# Varying a nanobody against a DUF3368 domain-containing protein

The surface that this nanobody covered on its target, a DUF3368 domain-containing protein from Oscillatoriophycideae, centered on a helix with exposed hydrophobic side chains and an adjoining loop bearing charged ones. All structures here, like every gain, loss or tie, were computed rather than measured.

Target sequence: MIIVSNTTPLSQLAKVGQLNLLQKLFGKIIIPQEVYNEVTTGNHRAAAVVPTAQWIEVFTIQSPAQLLQLQIQFKLDLGEAATIILAEELKANRVLIDEKLGRKLDFY

Starting nanobody: EVQLVESGGGLVQPGRSLTLSCAASGFTFSRGLLGWYRQAPGKQRELVAAIYITWTGYADSVKGRFTISRDNAKNSIYLQMNSLRPEDTALYYCAAARSSKRASYWGQGTQVTVSS

Residues were numbered sequentially along each chain, not by an antibody scheme. Each step mutated the working design, meaning the best binder up to that point.

## Step 1: L33I/Y52F

Binder L33, in CDR1, rested against target P64, L67, L68 and L78. Binder Y52, in CDR2, lay against target E34 and L67 and hydrogen-bonded to E34. Compared with the starting design, L33I/Y52F had a looser predicted hold on the target. No reliable pose emerged to distinguish the two mutations' effects.

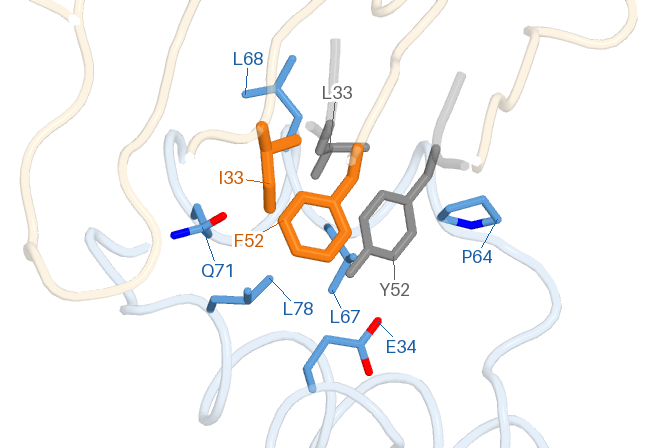
L33I/Y52F is shown with old side chains in gray, new ones in orange, and target E34, P64, L67, L68, Q71 and L78 in blue. Dashes in these pictures mark polar contacts in a single prediction; the text counts only contacts that most of the models share.

## Step 2: Y52F

Y52F alone kept the aromatic ring but removed the hydroxyl available to target E34. Engagement was predicted to suffer. The new contacts were uncertain, but the result suggested that the hydrogen bond to the carboxylate mattered.

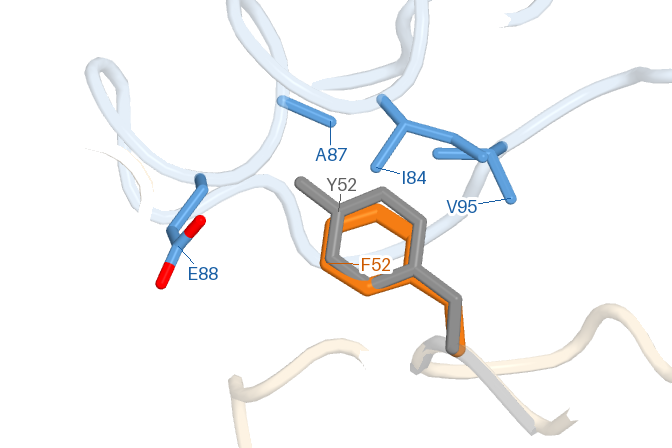
Y52F is shown near target I84, A87, E88 and V95, with the old binder overlaid on the new pose.

## Step 3: G57W/K101T

G57W/K101T enlarged a CDR2 glycine that grazed target P64 and A65, and shortened a CDR3 lysine that grazed target Q71, L76 and D77. The pair destabilized the modelled complex. Without a dependable pose, this step could not assign blame to either mutation.

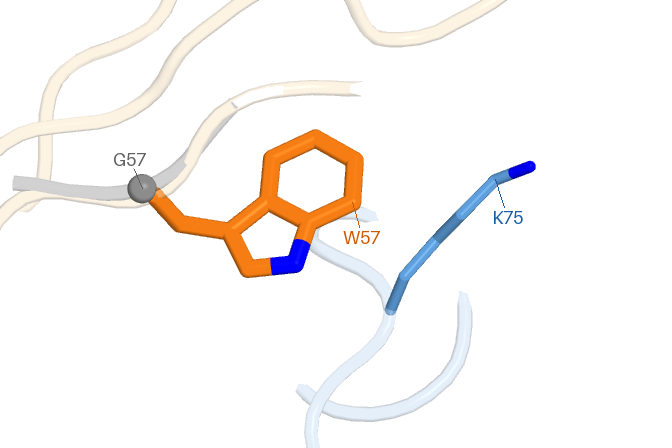
G57W is shown near target K75, with the old binder overlaid on the new pose.

## Step 4: W55G/G57Y

W55G/G57Y removed the CDR2 tryptophan covering target T60, Q62 and P64, and added a ring where glycine skimmed target P64 and A65. Introducing both lowered the predicted affinity. The binder's placement was uncertain, and lost packing, added crowding or both could have contributed.

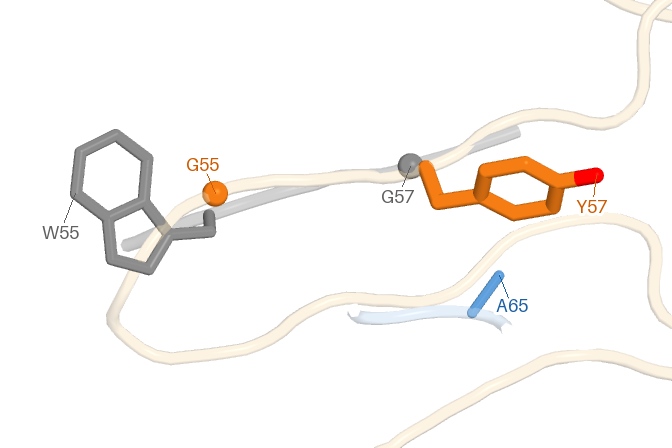
W55G/G57Y is shown near target A65, with the old binder superposed on the new pose.

## Step 5: L33M

L33M put a longer, unbranched side chain where leucine met target P64, L67, L68 and L78. Its computed effect on binding was unfavorable, so the starting design remained in place. No trustworthy pose resulted, though flexible methionine may have fitted this space less well than a compact, branched residue.

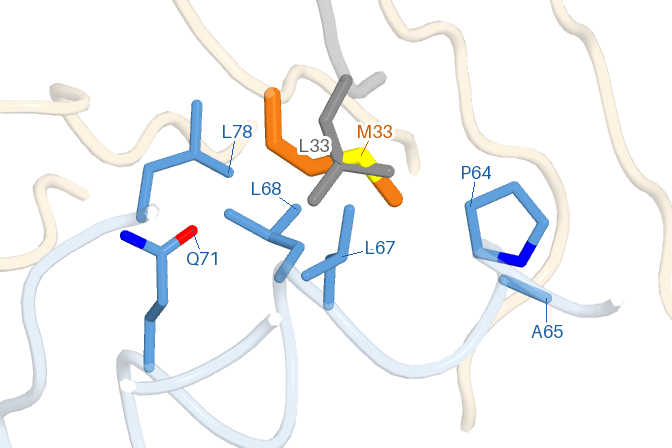
L33M is shown among target P64, A65, L67, L68, Q71 and L78.

## Step 6: K101T

K101T alone replaced the lysine that brushed target Q71, L76 and D77. The variant's predicted hold was firmer, and it became the working design. Threonine only skimmed target L76, D77 and L78, so contacts did not explain the gain. The result did implicate G57W in the loss at step 3.

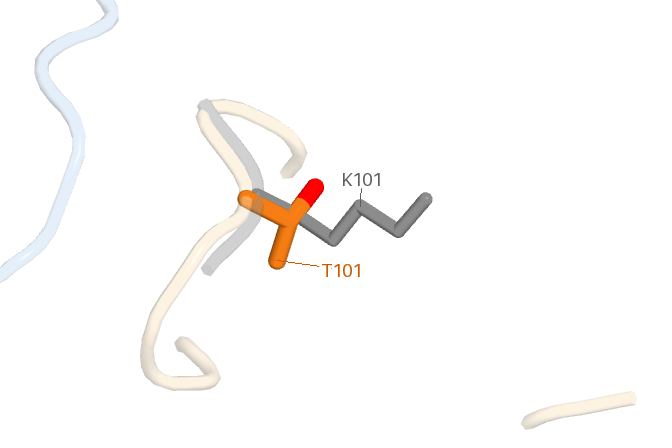
K101T is shown with no target residue close enough to draw.

## Step 7: L33T

L33T placed a smaller, polar residue where leucine now contacted target P64, L67 and L68. Predicted engagement was roughly preserved, and the working design kept leucine.

Threonine retained target L67 and L68 and hydrogen-bonded to target Q71. Binder R98 and S99 gained backbone hydrogen bonds to target Q71 and L78, respectively. Meanwhile, binder R102 lost its backbone bond to target Q71, and binder A50 lost its packing against target P64. These changes plausibly cancelled out.

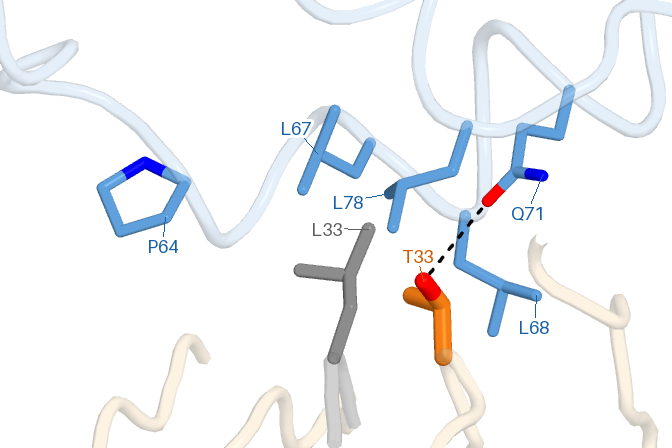
L33T is shown beside target P64, L67, L68, Q71 and L78.

## Step 8: R98S

R98S trimmed a CDR3 arginine that had only slight contact with target L78. It stabilized the modelled complex and joined K101T in the working design.

The serine's backbone hydrogen-bonded to target Q71, while binder R102 gave up its own bond there and binder S99 eased away from target L78. A smaller side chain may have let the loop settle more comfortably.

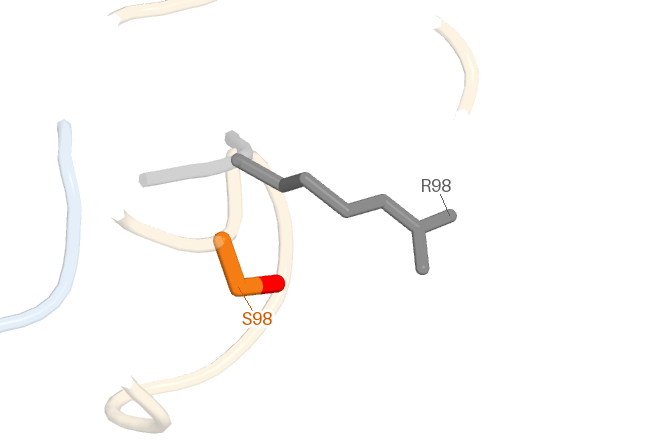
R98S is shown with no target residue within drawing distance.

## Step 9: S99D/T101V

S99D/T101V added a negative charge where serine grazed target L78, and removed the hydroxyl of a threonine bordering target Q71, L76, D77 and L78. Predicted affinity fell sharply. No credible pose emerged. Aspartate may have been poorly suited to a hydrophobic and acidic neighborhood, but neither mutation was tested alone.

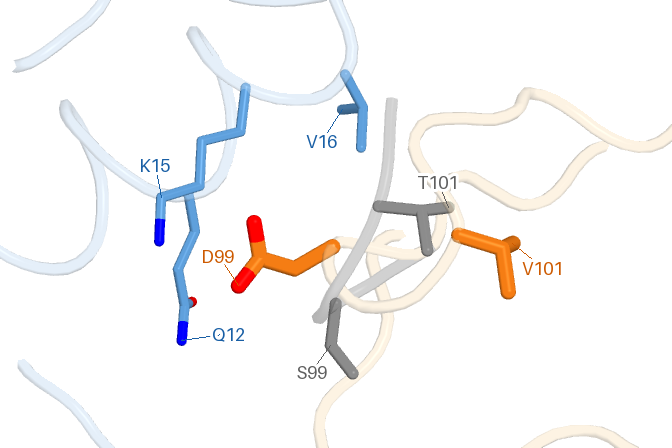
S99D/T101V is shown near target Q12, K15 and V16, with the old binder overlaid on the new pose.

## Step 10: L33T/Y52F

L33T/Y52F changed the leucine on target P64, L67 and L68, along with the tyrosine that bonded to target E34 and now also met P64, L67 and L78. The computed effect was unfavorable.

Threonine again bonded to target Q71, and phenylalanine kept the ring's packing but lost the E34 bond. Binder A50 and W55 also lost contacts. Together with steps 2 and 7, this pointed to the missing tyrosine hydroxyl.

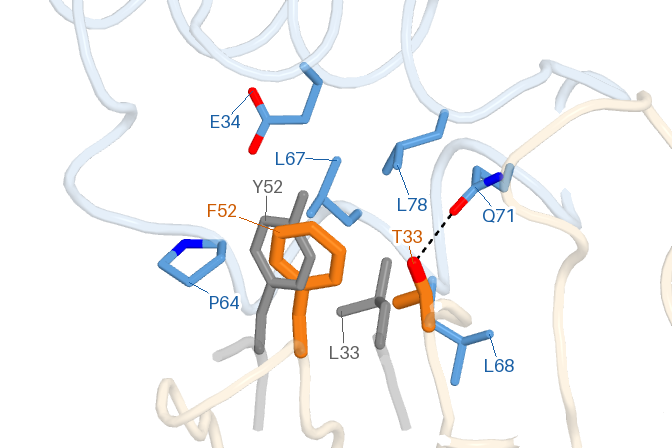
L33T/Y52F is shown with target E34, P64, L67, L68, Q71 and L78.

## Step 11: G35P/Y52P

G35P/Y52P put prolines in place of a CDR1 glycine that brushed target L68 and the tyrosine bonded to target E34. Against the working design, the predicted hold was far looser. The pose was unresolved. Proline restricts the backbone and lacks an amide hydrogen, so either mutation might have distorted the binder, besides the loss of the tyrosine's contacts.

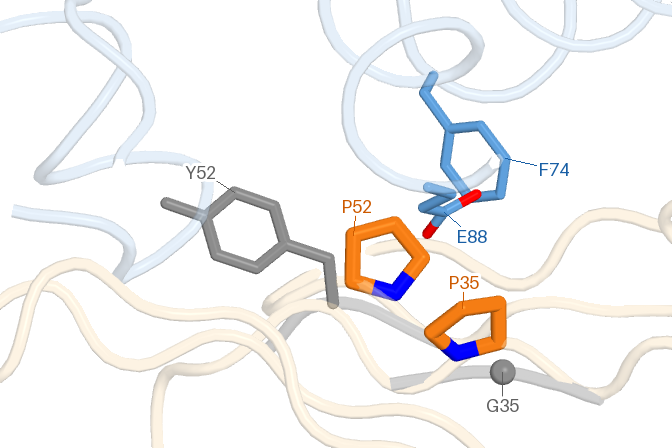
G35P/Y52P is shown near target F74 and E88, with the old binder superposed on the new pose.

## Step 12: G57W

G57W alone set a bulky indole where glycine lightly touched target P64 and A65. Engagement was predicted to be severely impaired. The binder could not be placed reliably, perhaps because tryptophan lacked room in the interface as it then stood.

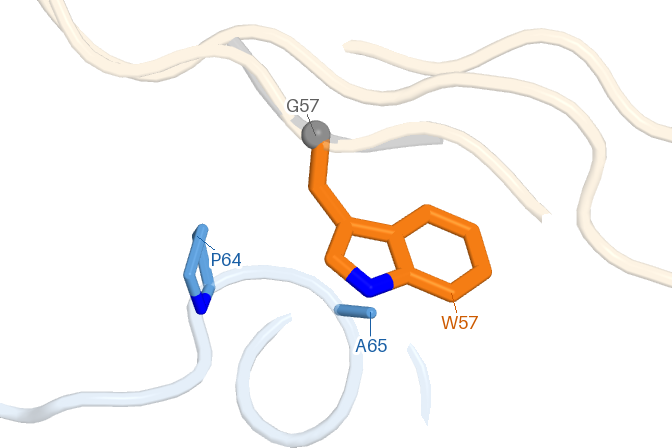
G57W is shown beside target P64 and A65, with the old binder overlaid on the new pose.

## Step 13: Y52R

Y52R substituted a positive side chain for the ring lying against target E34, P64, L67 and L78. It greatly destabilized the modelled complex. Arginine formed a salt bridge with target E34 and still reached L78, but no longer packed against P64 or L67. Pairing charges apparently could not replace the aromatic fit.

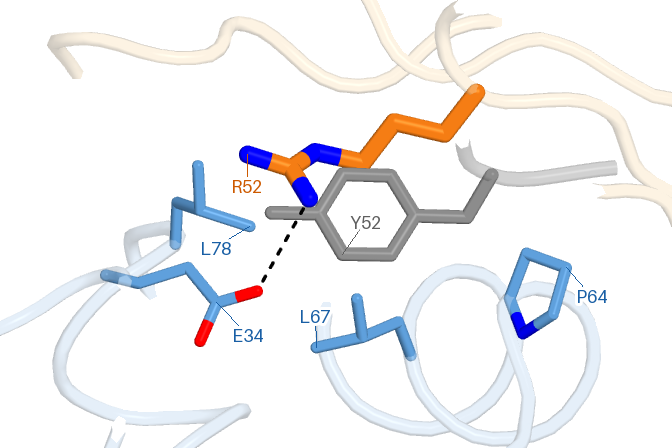
Y52R is shown with target E34, P64, L67 and L78.

## Step 14: R102M

Binder R102, in CDR3, ran along target K75, L76 and D77 and formed salt bridges with D77 and E80, despite the nearby positive charge of target K104. Introducing R102M lowered predicted affinity steeply. The new contacts were uncertain, but uncharged methionine could not keep the salt bridges, a likely cause.

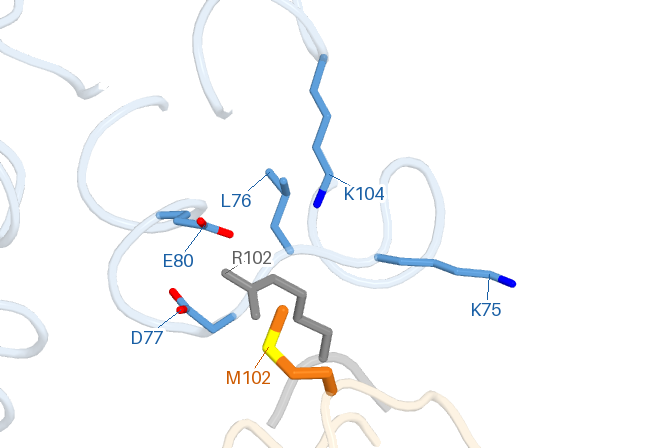
R102M is shown with target K75, L76, D77, E80 and K104.

## Step 15: L33T/G57W

L33T/G57W shrank the leucine on target P64, L67 and L68 and enlarged the glycine beside target P64 and A65. The computed effect was favorable, and both mutations entered the working design.

Threonine contacted all three of leucine's partners and hydrogen-bonded to target Q71, while tryptophan lay against target P64 and A65. Binder A50 lost its packing with target L68, as did binder W55 with target T60.

Separately, L33T had been neutral on an earlier working design and G57W strongly harmful. The smaller residue at 33 may have allowed the binder to sit in a way that accommodated the indole. A mutation's value can depend on its neighbors.

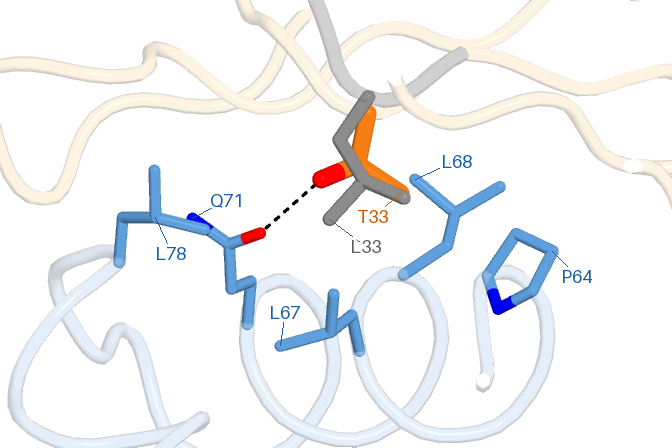
L33T is shown among target P64, L67, L68, Q71 and L78.

## Step 16: Y52S

Y52S kept a hydroxyl but removed the ring spanning target E34, P64, L67 and L78. The predicted hold was much looser than the working design's.

Serine made no lasting contact, and binder T33 lost target L67 and its bond to Q71. Binder W55 and S99 gained contacts with target L67 and L78, respectively, without making up the loss. The hydroxyl probably needed the ring to carry it to target E34.

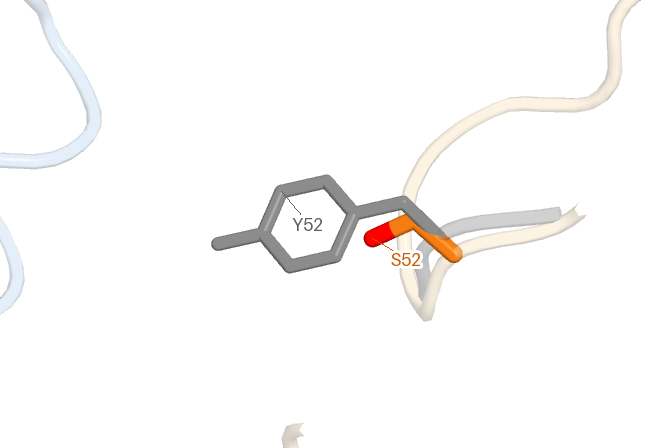
Y52S is shown with the old binder overlaid on the new pose and no target residue near enough to draw.

## Step 17: R102Y

R102Y exchanged the arginine paired with target D77 and E80 for a neutral aromatic residue. Predicted engagement was impaired. Tyrosine lay against target K75, L76, D77, E80 and K100 and hydrogen-bonded to E80. These contacts may have partly offset the lost salt bridges, consistent with a milder setback than methionine's.

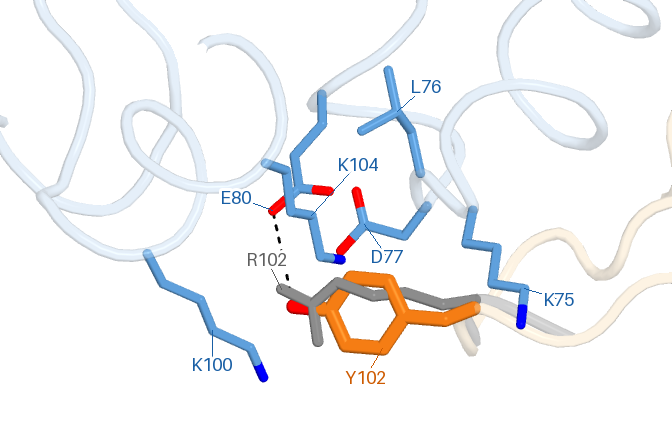
R102Y is shown with target K75, L76, D77, E80, K100 and K104.

## Step 18: T33S

T33S removed a methyl group from the threonine that met target P64, L67 and L68 and bonded to Q71. This destabilized the modelled complex. Serine packed only against target L68 and bonded to its backbone instead, while binder L47, A50 and W55 lost contacts. The methyl likely both filled space and oriented the hydroxyl.

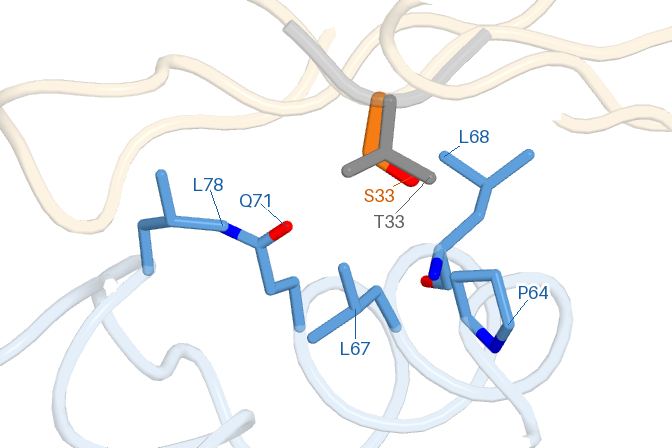
T33S is shown beside target P64, L67, L68, Q71 and L78.

## Step 19: T56I/S104D

T56I/S104D altered a CDR2 threonine that grazed target P64 and a CDR3 serine that by then only brushed target I72. Predicted affinity dropped greatly, and neither mutation was kept.

Isoleucine found no steady partner. Aspartate packed against target I72 and formed a salt bridge with K75, but binder R102 lost its bridge to target D77, and binder A50 and W55 lost packing. The interface may have shifted, though neither mutation could be singled out.

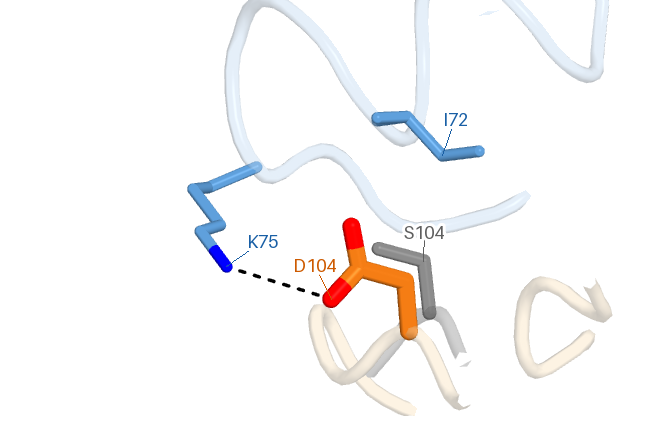
S104D is shown with target I72 and K75.

## The best design and what the target favored

The best design carried L33T/G57W/R98S/K101T. Its predicted binding was far better than the start's, with moderate confidence in the modelled interface.

Final nanobody: EVQLVESGGGLVQPGRSLTLSCAASGFTFSRGTLGWYRQAPGKQRELVAAIYITWTWYADSVKGRFTISRDNAKNSIYLQMNSLRPEDTALYYCAAASSSTRASYWGQGTQVTVSS

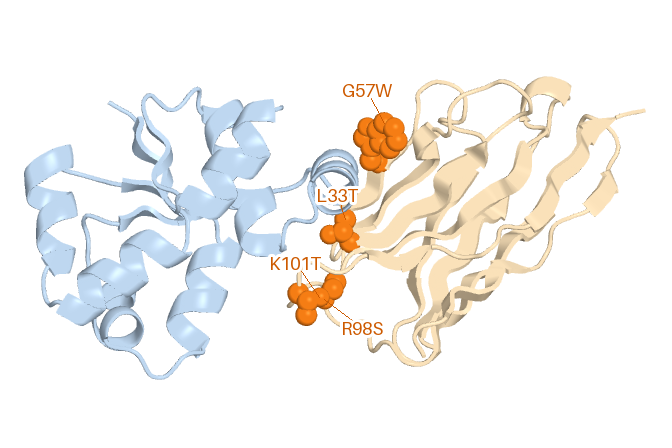
The whole final complex is shown with the target in pale blue, the binder in pale orange and the mutated side chains as orange spheres.

The predictions favored hydrophobic cover along the target helix. Binder A50, W55 and W57 gathered around target P64, while framework Y37, L47 and W106, never varied here, covered target A65, L68, Q69 and I72. Tryptophan at binder position 57 was favored only alongside threonine at 33, which combined compact packing with a hydrogen bond to target Q71.

Around that patch, the predictions favored tyrosine at binder position 52, supplying both a ring and a hydroxyl for target E34, and arginine at 102, pairing with target D77 and E80. Small, neutral, polar residues were preferred to long positive ones at binder positions 98 and 101.

They argued against replacing binder Y52 or R102, against methionine or serine at 33, and against bulk at 57 while leucine occupied 33. The variants with prolines or CDR3 aspartates also fared badly, although these were tested only as double mutations. A new salt bridge was not favored when established contacts were lost along with it.